Student: How does a binder grip a site where strand edges need hydrogen-bond partners and the nonpolar side chains beside them need covering? My target is a DUF11 domain-containing protein from Streptomyces, and the design is a 64-residue minibinder.

Target: MRSRIWLLVLAATALISPTTLASGASAAVTKVEYAYSSPEISEDGETVTWHWTLVNTGDGDADNVVLVHQLTPALKVIRVSAPCEAGTQTTTCRYGSLAAGGRREGELVAQVPEGSSGSVQIKGRVTWREPAPGQSPAIGSTDGRR

Starting binder: MREVEVEVEEEPFPDGRVVVRIRVRVYKPDLGLTAEAVQVIYRLADGSLKRDGWELRLRRRRRR

Structure prediction before any mutation:
């Protein structure tokens, strides 16, 4: 069944309600998740913007949170929110610590390729470290891969 | 002037997963621009979500 829904998926997908009830599902864990909005194309059709949110949905703090955005093919990044830095093919956002339930947001503006047609994909990859190691710090990864 | 359409399609699987596809179409007639963006989200059986990024495709045509 197909339905047309106004549902602004960004908010809905954002993590919805990350009403993730950690207490019922698990002991204290760190889990950093991210989501992109749908891309927004500028009025003149020359740029595209992605917004993202990043949330620690776990019960523990996360250290050294890094979100890397990769555009395929590489596009010129015109602007990106602090603390992100754009490179040739990736944009790296180093957020430092993120307490349980903590949230970060940002956006990236890139130039759309010229030409009569084209495509571009954005993917993210998030990594972090748990702050209470008892053992070696563990680096967890949550990303949009399949 | 521009028109935006959003479609959401859910496809459940026997193992309890649900695949959600989100399609956003943008049409800017004054620019002759058509764009379609697609994201796939997996709702796993344990209730957690996995997300892919977005794939955006654009096409421009002359408008007369």
């Amino acid at each position: 069944m197909r339905s047309r829904i106004w549902l602004l998926v960004l908010a809905a997908t954002a993590l919805i309600s990350p009403t993730t009830l950690a207490s019922g599902a698990s002991a204290a864990v760190t889990k950093v998740e991210y989501a992109y909005s749908s891309p927004e194309i500028s009025e003149d059709g020359e740029t595209v913007t992605w917004h993202w949110t990043l949330v620690n949905t776990g019960d523990g703090d996360a250290d050294n949170v890094v979100l890397v955005h990769q555009l395929t093919p590489a596009l010129k990044v015109i602007r990106v929110s602090a603390p992100c830095e754009a490179g040739t093919q990736t944009t790296t956002c180093r957020y430092g610590s993120l307490a349980a339930g903590g949230r970060r947001e940002g956006e990236l503006v890139a130039q759309v390729p010229e030409g009569s047609s084209g495509s571009v994909q954005i993917k993210g990859r998030v990594t972090w470290r748990e702050p209470a190691p008892g053992q070696s710090p563990a680096i967890g990864s949550t990303d949009g891969r399949r | 002037m521009r028109e935006v359409e959003v479609e959401v399609e859910e496809e459940p699987f026997p193992d309890g997963r649900v695949v959600v596809r989100i399609r956003v179409r943008v049409y800017k007639p004054d620019l002759g621009l058509t764009a379609e963006a697609v994201q796939v989200i997996y709702r796993l059986a344990d209730g957690s979500l996995k997300r892919d990024g977005w794939e955006l495709r654009l096409r421009r045509r002359r408008r007369r």

Tutor: The binder's fourth strand pairs backbone to backbone with target S116, G118, V120 and I122. Every structure and binding effect here is computed, so it may be plausible but is unmeasured. Each mutant is compared with the parent, the best design so far, and swaps always refer to binder residues.

Student: Take I22L, I41M and R51F. Binder R51, on strand four, rests against target A35; the others have no stable contact. Should these go into affinity maturation?

Tutor: No, they are predicted to undermine binding severely. No reliable bound arrangement emerges, so there are no contacts to explain why.

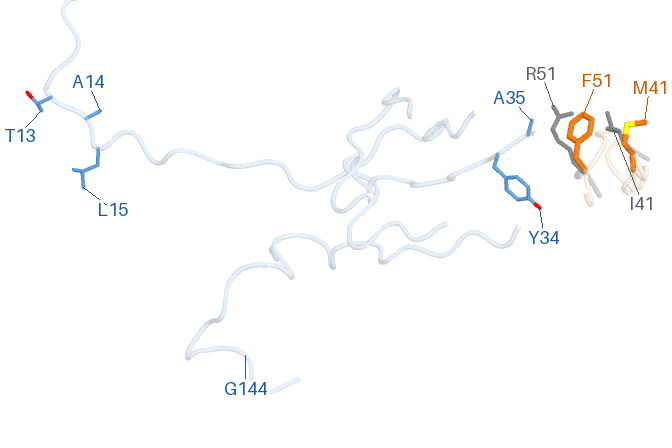
R51F and I41M near target Y34 and A35, with old side chains gray, new ones orange and target residues blue. Throughout, dashed lines are the polar contacts of just the one model drawn; the text follows the consensus of the predictions, so the two can differ.

Student: Binder R60 pairs with target S116 and hydrogen-bonds to the target's G45 backbone. Does R60N, with V8H and I41A at noncontacting positions, enhance affinity?

Tutor: No, predicted affinity is greatly diminished, with no dependable placement. Losing the arginine may loosen the strand's end, though either other swap could disturb the fold.

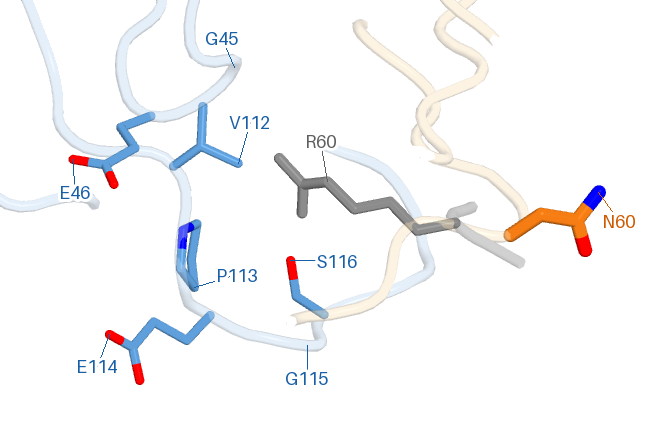
R60N near target G45 and S116.

Student: Binder L58 covers target V112, while binder V4 and R62 lack lasting contacts. Is binding worse or better with V4R, L58I and R62P?

Tutor: Better, as modelled, and this becomes the parent. I58 keeps its contacts and adds target I41, R4 on strand one hydrogen-bonds to target S38, and binder R60 gains a bond to the target's P113 backbone. Isoleucine may fit this nonpolar patch better, but its share is not isolated.

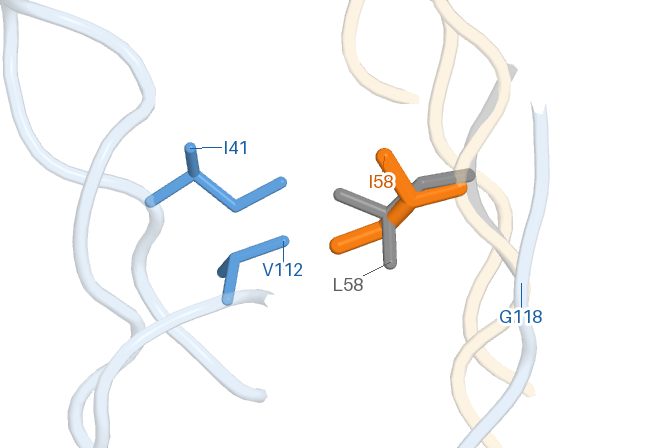
L58I with target I41, V112 and G118.

Student: Binder R59 only grazes target S116 and S117. Does R59Q damage the interface?

Tutor: No, binding is expected to hold, and the parent stays. Glutamine grazes the same residues, suggesting the charge matters little here.

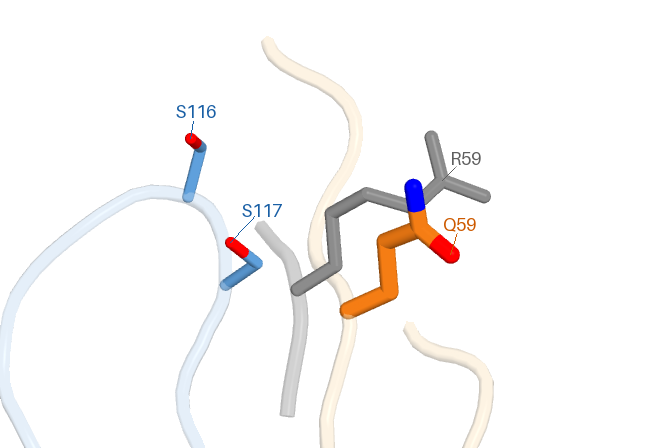
R59Q beside target S116 and S117.

Student: Which way does binding move with V24R, R51V and R59P? The originals respectively brush target S38, lean on target A35 and skim target S116 and S117.

Tutor: Sharply downward in the prediction, leaving no credible complex. Proline lacks a backbone NH and might disrupt strand four, although the cause is unresolved.

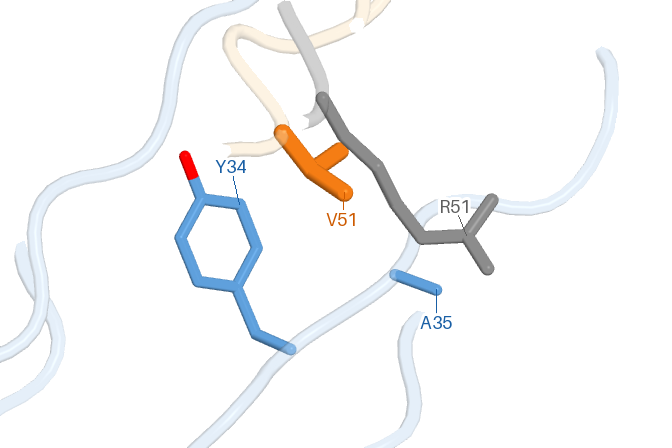
R51V beside target Y34 and A35.

Student: Should I22R, A35M and R51N go forward? Binder I22 has no steady partner, A35 brushes target I41, and R51 meets target A35.

Tutor: They are optional: predicted binding is about the same, so the parent stays. M35 covers target P39 and I41, and N51 hydrogen-bonds to target Y34. Binder I58 loses target I41, however, so gains and losses may cancel.

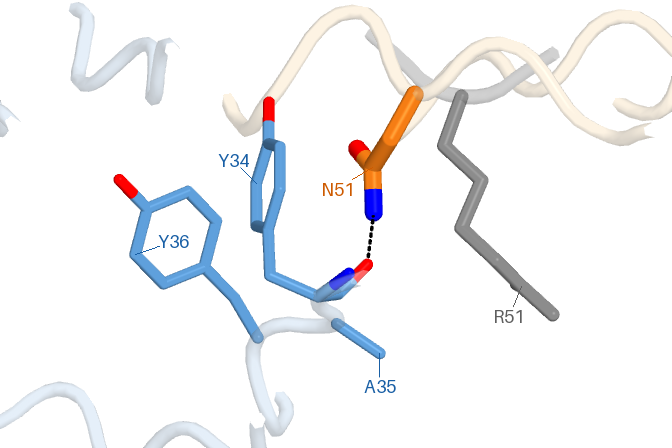
R51N with target Y34, A35 and Y36.

Student: Binder R4 bonds to target S38, W54 lies across target Y36 through P39, and I58 covers target I41 and V112. Do R4S, W54Q and I58S enhance affinity?

Tutor: No, computed affinity is diminished. The binder docks differently, with Q54 pairing to target V126 and neither serine engaged. The larger nonpolar side chains probably help keep the strands aligned.

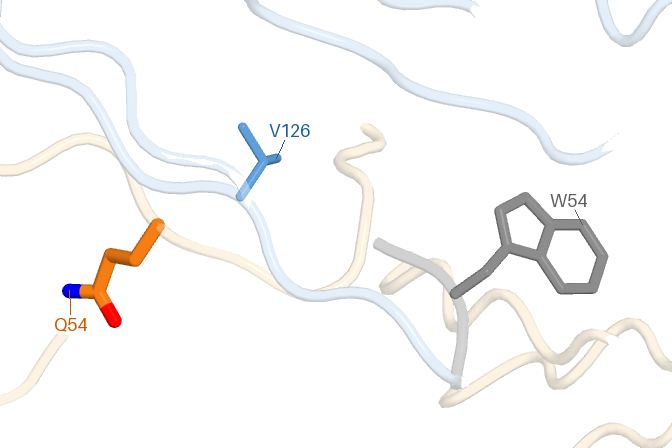
W54Q near target V126, with the old binder laid onto the new pose.

Student: Binder L56 nestles against target P39, V48 and V120; binder K50 is unengaged and R59 marginal. Is binding worse or better with K50E, L56V and R59K?

Tutor: Far worse, by prediction. V56 keeps its backbone pairing, but its side chain loses target V48 and V120. Valine may be too short to span this patch, though the charge reversal could also contribute.

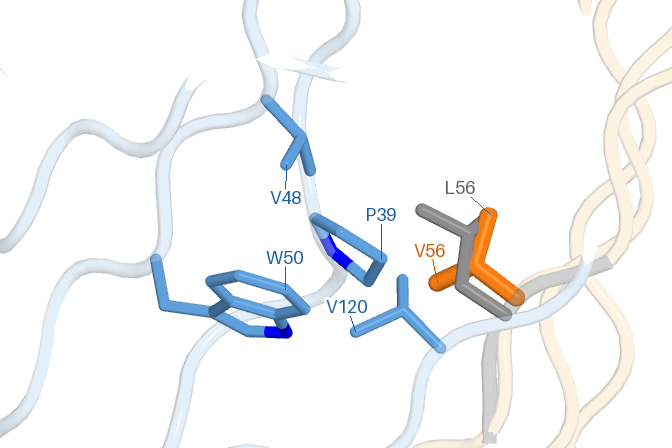
L56V among target P39, V48, W50 and V120.

Student: Do K28L, R51V and I58F damage the interface? Binder K28, on strand two, shares target I41 with I58, while R51 contacts target A35.

Tutor: Yes, predicted binding suffers. The binder shifts, F58 trades target I41 for P113, S117 and G118, and L28 and V51 make only glancing contact. Binder L56 also stops packing against target V120, perhaps because the ring displaces the strand.

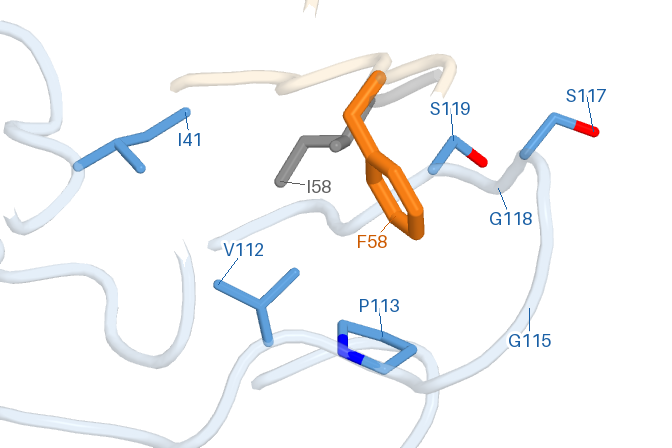
I58F near target I41, V112, P113 and G118.

Student: Where does binding go with K50T, W54S and I58Y? Binder K50 is free, W54 covers target Y36 through P39, and I58 meets target I41 and V112.

Tutor: Steeply downward, as computed, with no trustworthy docking. Lost nonpolar cover at 54 and crowding at 58 are both possible causes.

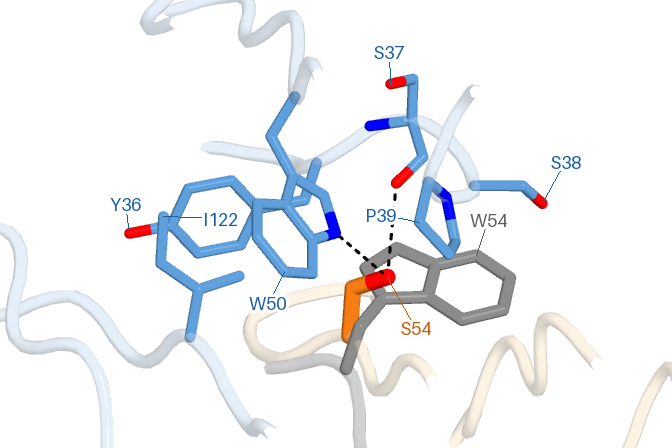
W54S near target Y36, P39, W50 and I122.

Student: Are R4T, E55H and L56W worth keeping? Binder R4 bonds to target S38, E55 skims target V120 and Q121, and L56 sits against target P39, V48 and V120.

Tutor: No, they are expected to weaken binding greatly. No convincing complex forms; tryptophan may be too bulky here, but that is conjecture.

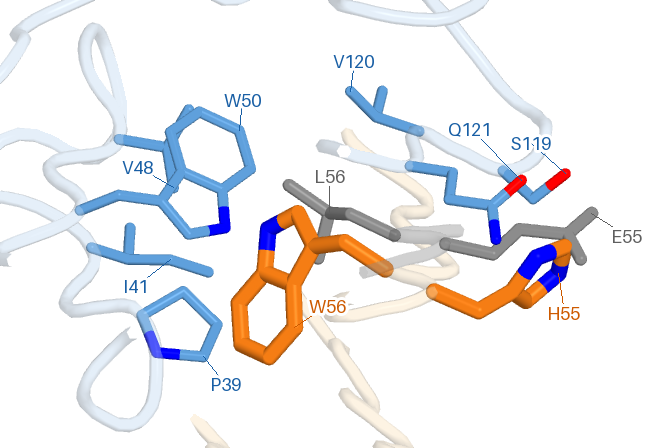
L56W and E55H near target P39, V48, V120 and Q121.

Student: Binder R2, V6 and K50 have no persistent target contact in this parent. Does the R2E, V6E and K50V mutant show enhanced affinity?

Tutor: Yes, predicted affinity is enhanced, making it the parent. V50 lies against target R146, while E2 and E6 brush target I41 and S38, respectively. Binder D52 gains a salt bridge to target K123, and W54 reaches target W50. Shedding positive charge may ease the approach to the target's basic residues.

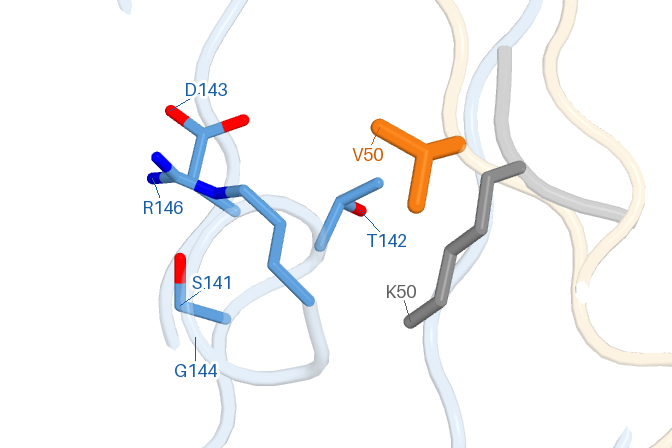
K50V near target G144 and R146.

Student: Binder A35, on strand three, scarcely reaches target I41. Is binding worse or better with A35M alone?

Tutor: Better in the prediction, and it is carried forward. Methionine extends over target P39 and I41, probably burying surface that alanine cannot, even though binder R4 loses its bond to target S38. Its earlier companion swaps, or the earlier parent, may have masked the benefit.

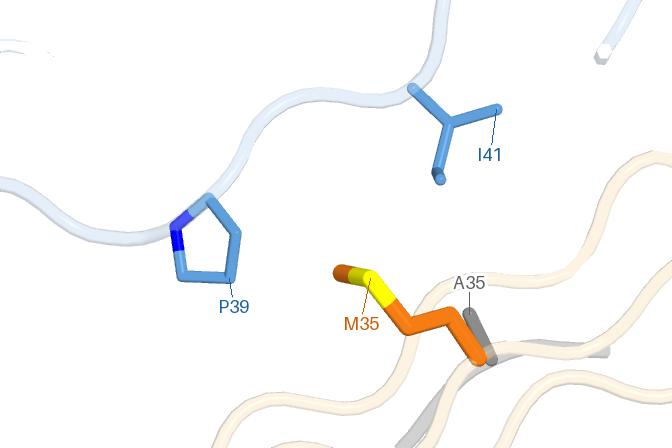
A35M beside target P39 and I41.

Student: Binder R51 contacts target Y34 and A35, D52 bridges to target K123, and W54 covers target Y36 through P39 plus W50. Do R51N, D52Q and W54L harm the interface?

Tutor: No, they are predicted to benefit binding, and this becomes the parent. The salt bridge goes, but N51 rests on target Y34 and bonds to its backbone, and L54 fits against target Y36, P39 and I122. Binder Q39 and L49 gain hydrogen bonds to target Y36 and E33, respectively. Smaller side chains may let this edge settle closer.

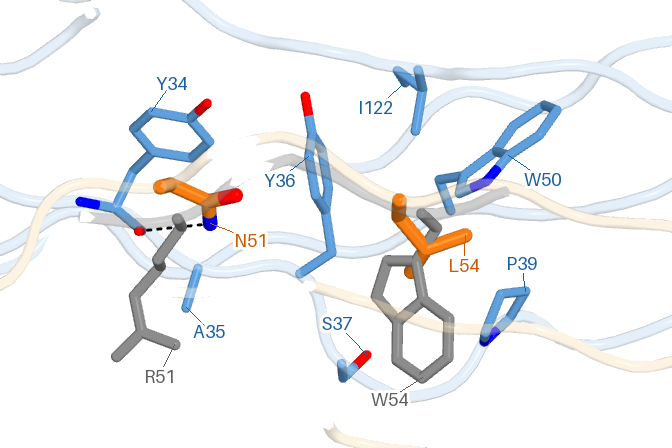
W54L and R51N near target Y34, Y36, P39 and I122.

Student: Which direction does binding take with N51M, L56F and R63P? Binder N51 holds target Y34, L56 now touches target P39, W50 and V120, and R63 in the tail is free.

Tutor: Far downward, as modelled. Yet M51 still contacts target Y34, and F56 keeps leucine's partners and adds target V48. The contacts don't explain the drop; strain from the larger ring is one possibility.

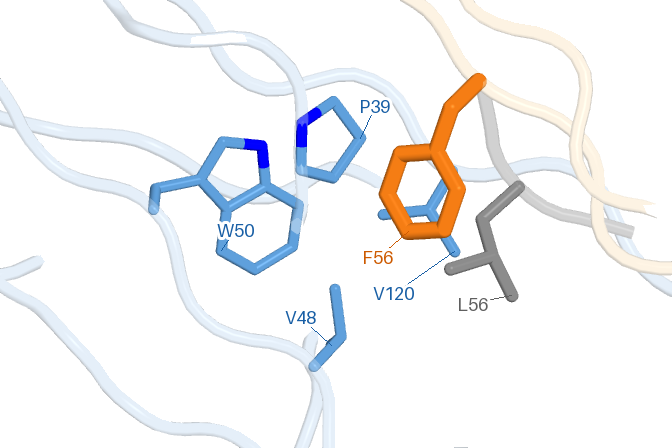
L56F among target P39, V48, W50 and V120.

Student: Should N51V, G53Y and R60Y advance? Binder N51 bonds to target Y34, G53 grazes target I122 and K123, and R60 bonds to target G45 and S116.

Tutor: No, predicted binding is much poorer, and the binder finds no reliable position. Lost side-chain hydrogen bonds or bulk in place of glycine could be responsible.

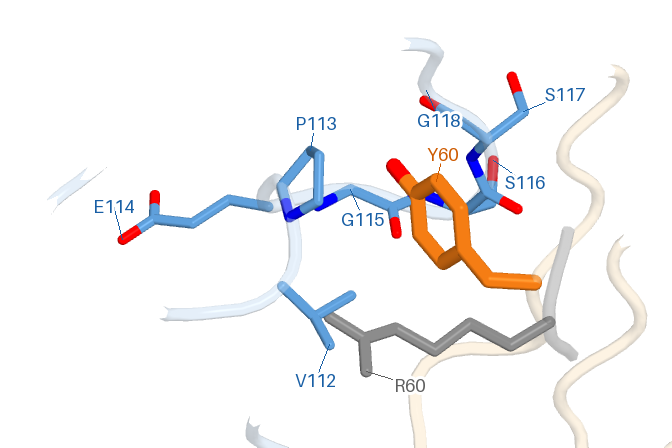
R60Y near target P113 and S116, with the mutant laid onto the earlier design's pose.

Student: Binder E6 now bonds to target S38, N51 to target Y34, and L54 touches target Y36, P39 and I122. Do E6F, N51M and L54M raise affinity?

Tutor: No, computed affinity falls. F6 and M51 lose those hydrogen bonds, and the M54 side chain exchanges target I122 for W50. The missing polar bonds may explain part of the decline.

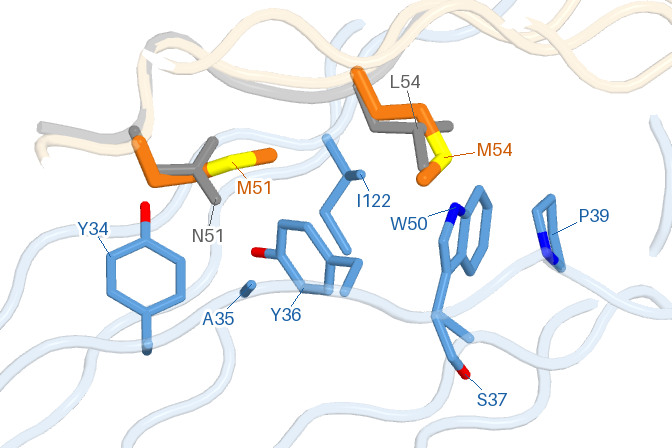
L54M and N51M near target Y34, Y36, W50 and I122.

Student: Binder L49 rests on target E33 and bonds to it through its own backbone. Is binding worse or better with L49H?

Tutor: Neither; predicted binding is essentially unchanged, and the parent stays. Histidine adds a hydrogen bond to target E33, perhaps merely replacing one with water.

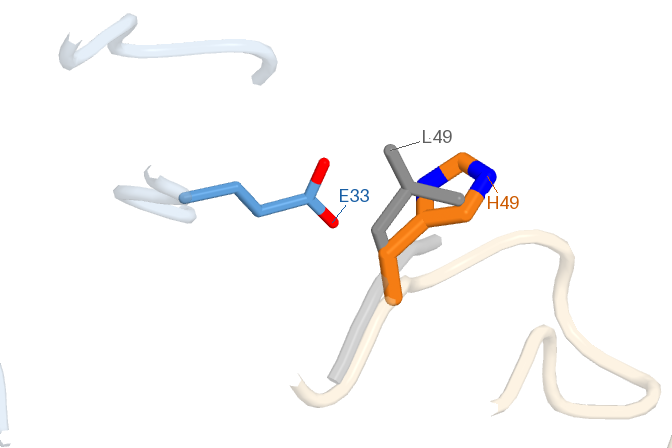
L49H beside target E33.

Student: Which design comes out best overall?

Tutor: The one carrying R2E, V4R, V6E, A35M, K50V, R51N, D52Q, W54L, L58I and R62P. It is predicted to bind far better than the start, with a confidently modelled interface.

Final binder: MEEREEEVEEEPFPDGRVVVRIRVRVYKPDLGLTMEAVQVIYRLADGSLVNQGLELRIRRRPRR

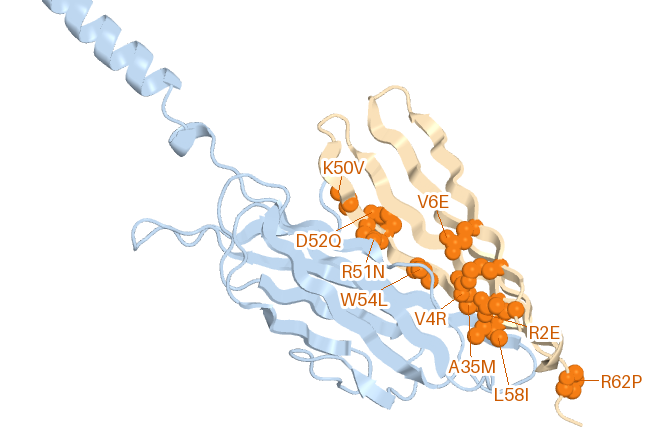
The final complex, with the target pale blue, the binder pale orange and side chains differing from the start as orange spheres.

Student: So what does this target want from a binder?

Tutor: The predictions favor a strand paired along target S116 to I122, presenting medium-sized aliphatic side chains: binder L54 against target Y36, P39 and I122, L56 against target P39, W50 and V120, and I58 against target I41 and V112. Binder M35 adds nonpolar cover over target P39 and I41, the only gain traced to a single swap. Around that core, they favor polar side chains, with binder N51, Q39 and R60 bonding to the target's backbone and E6 to target S38.

Avoid small polar residues at binder 54 and 58, aromatic rings at 56 and 58, valine at 56, and proline within the paired strand. Those swaps all came with others, so each warning remains an inference.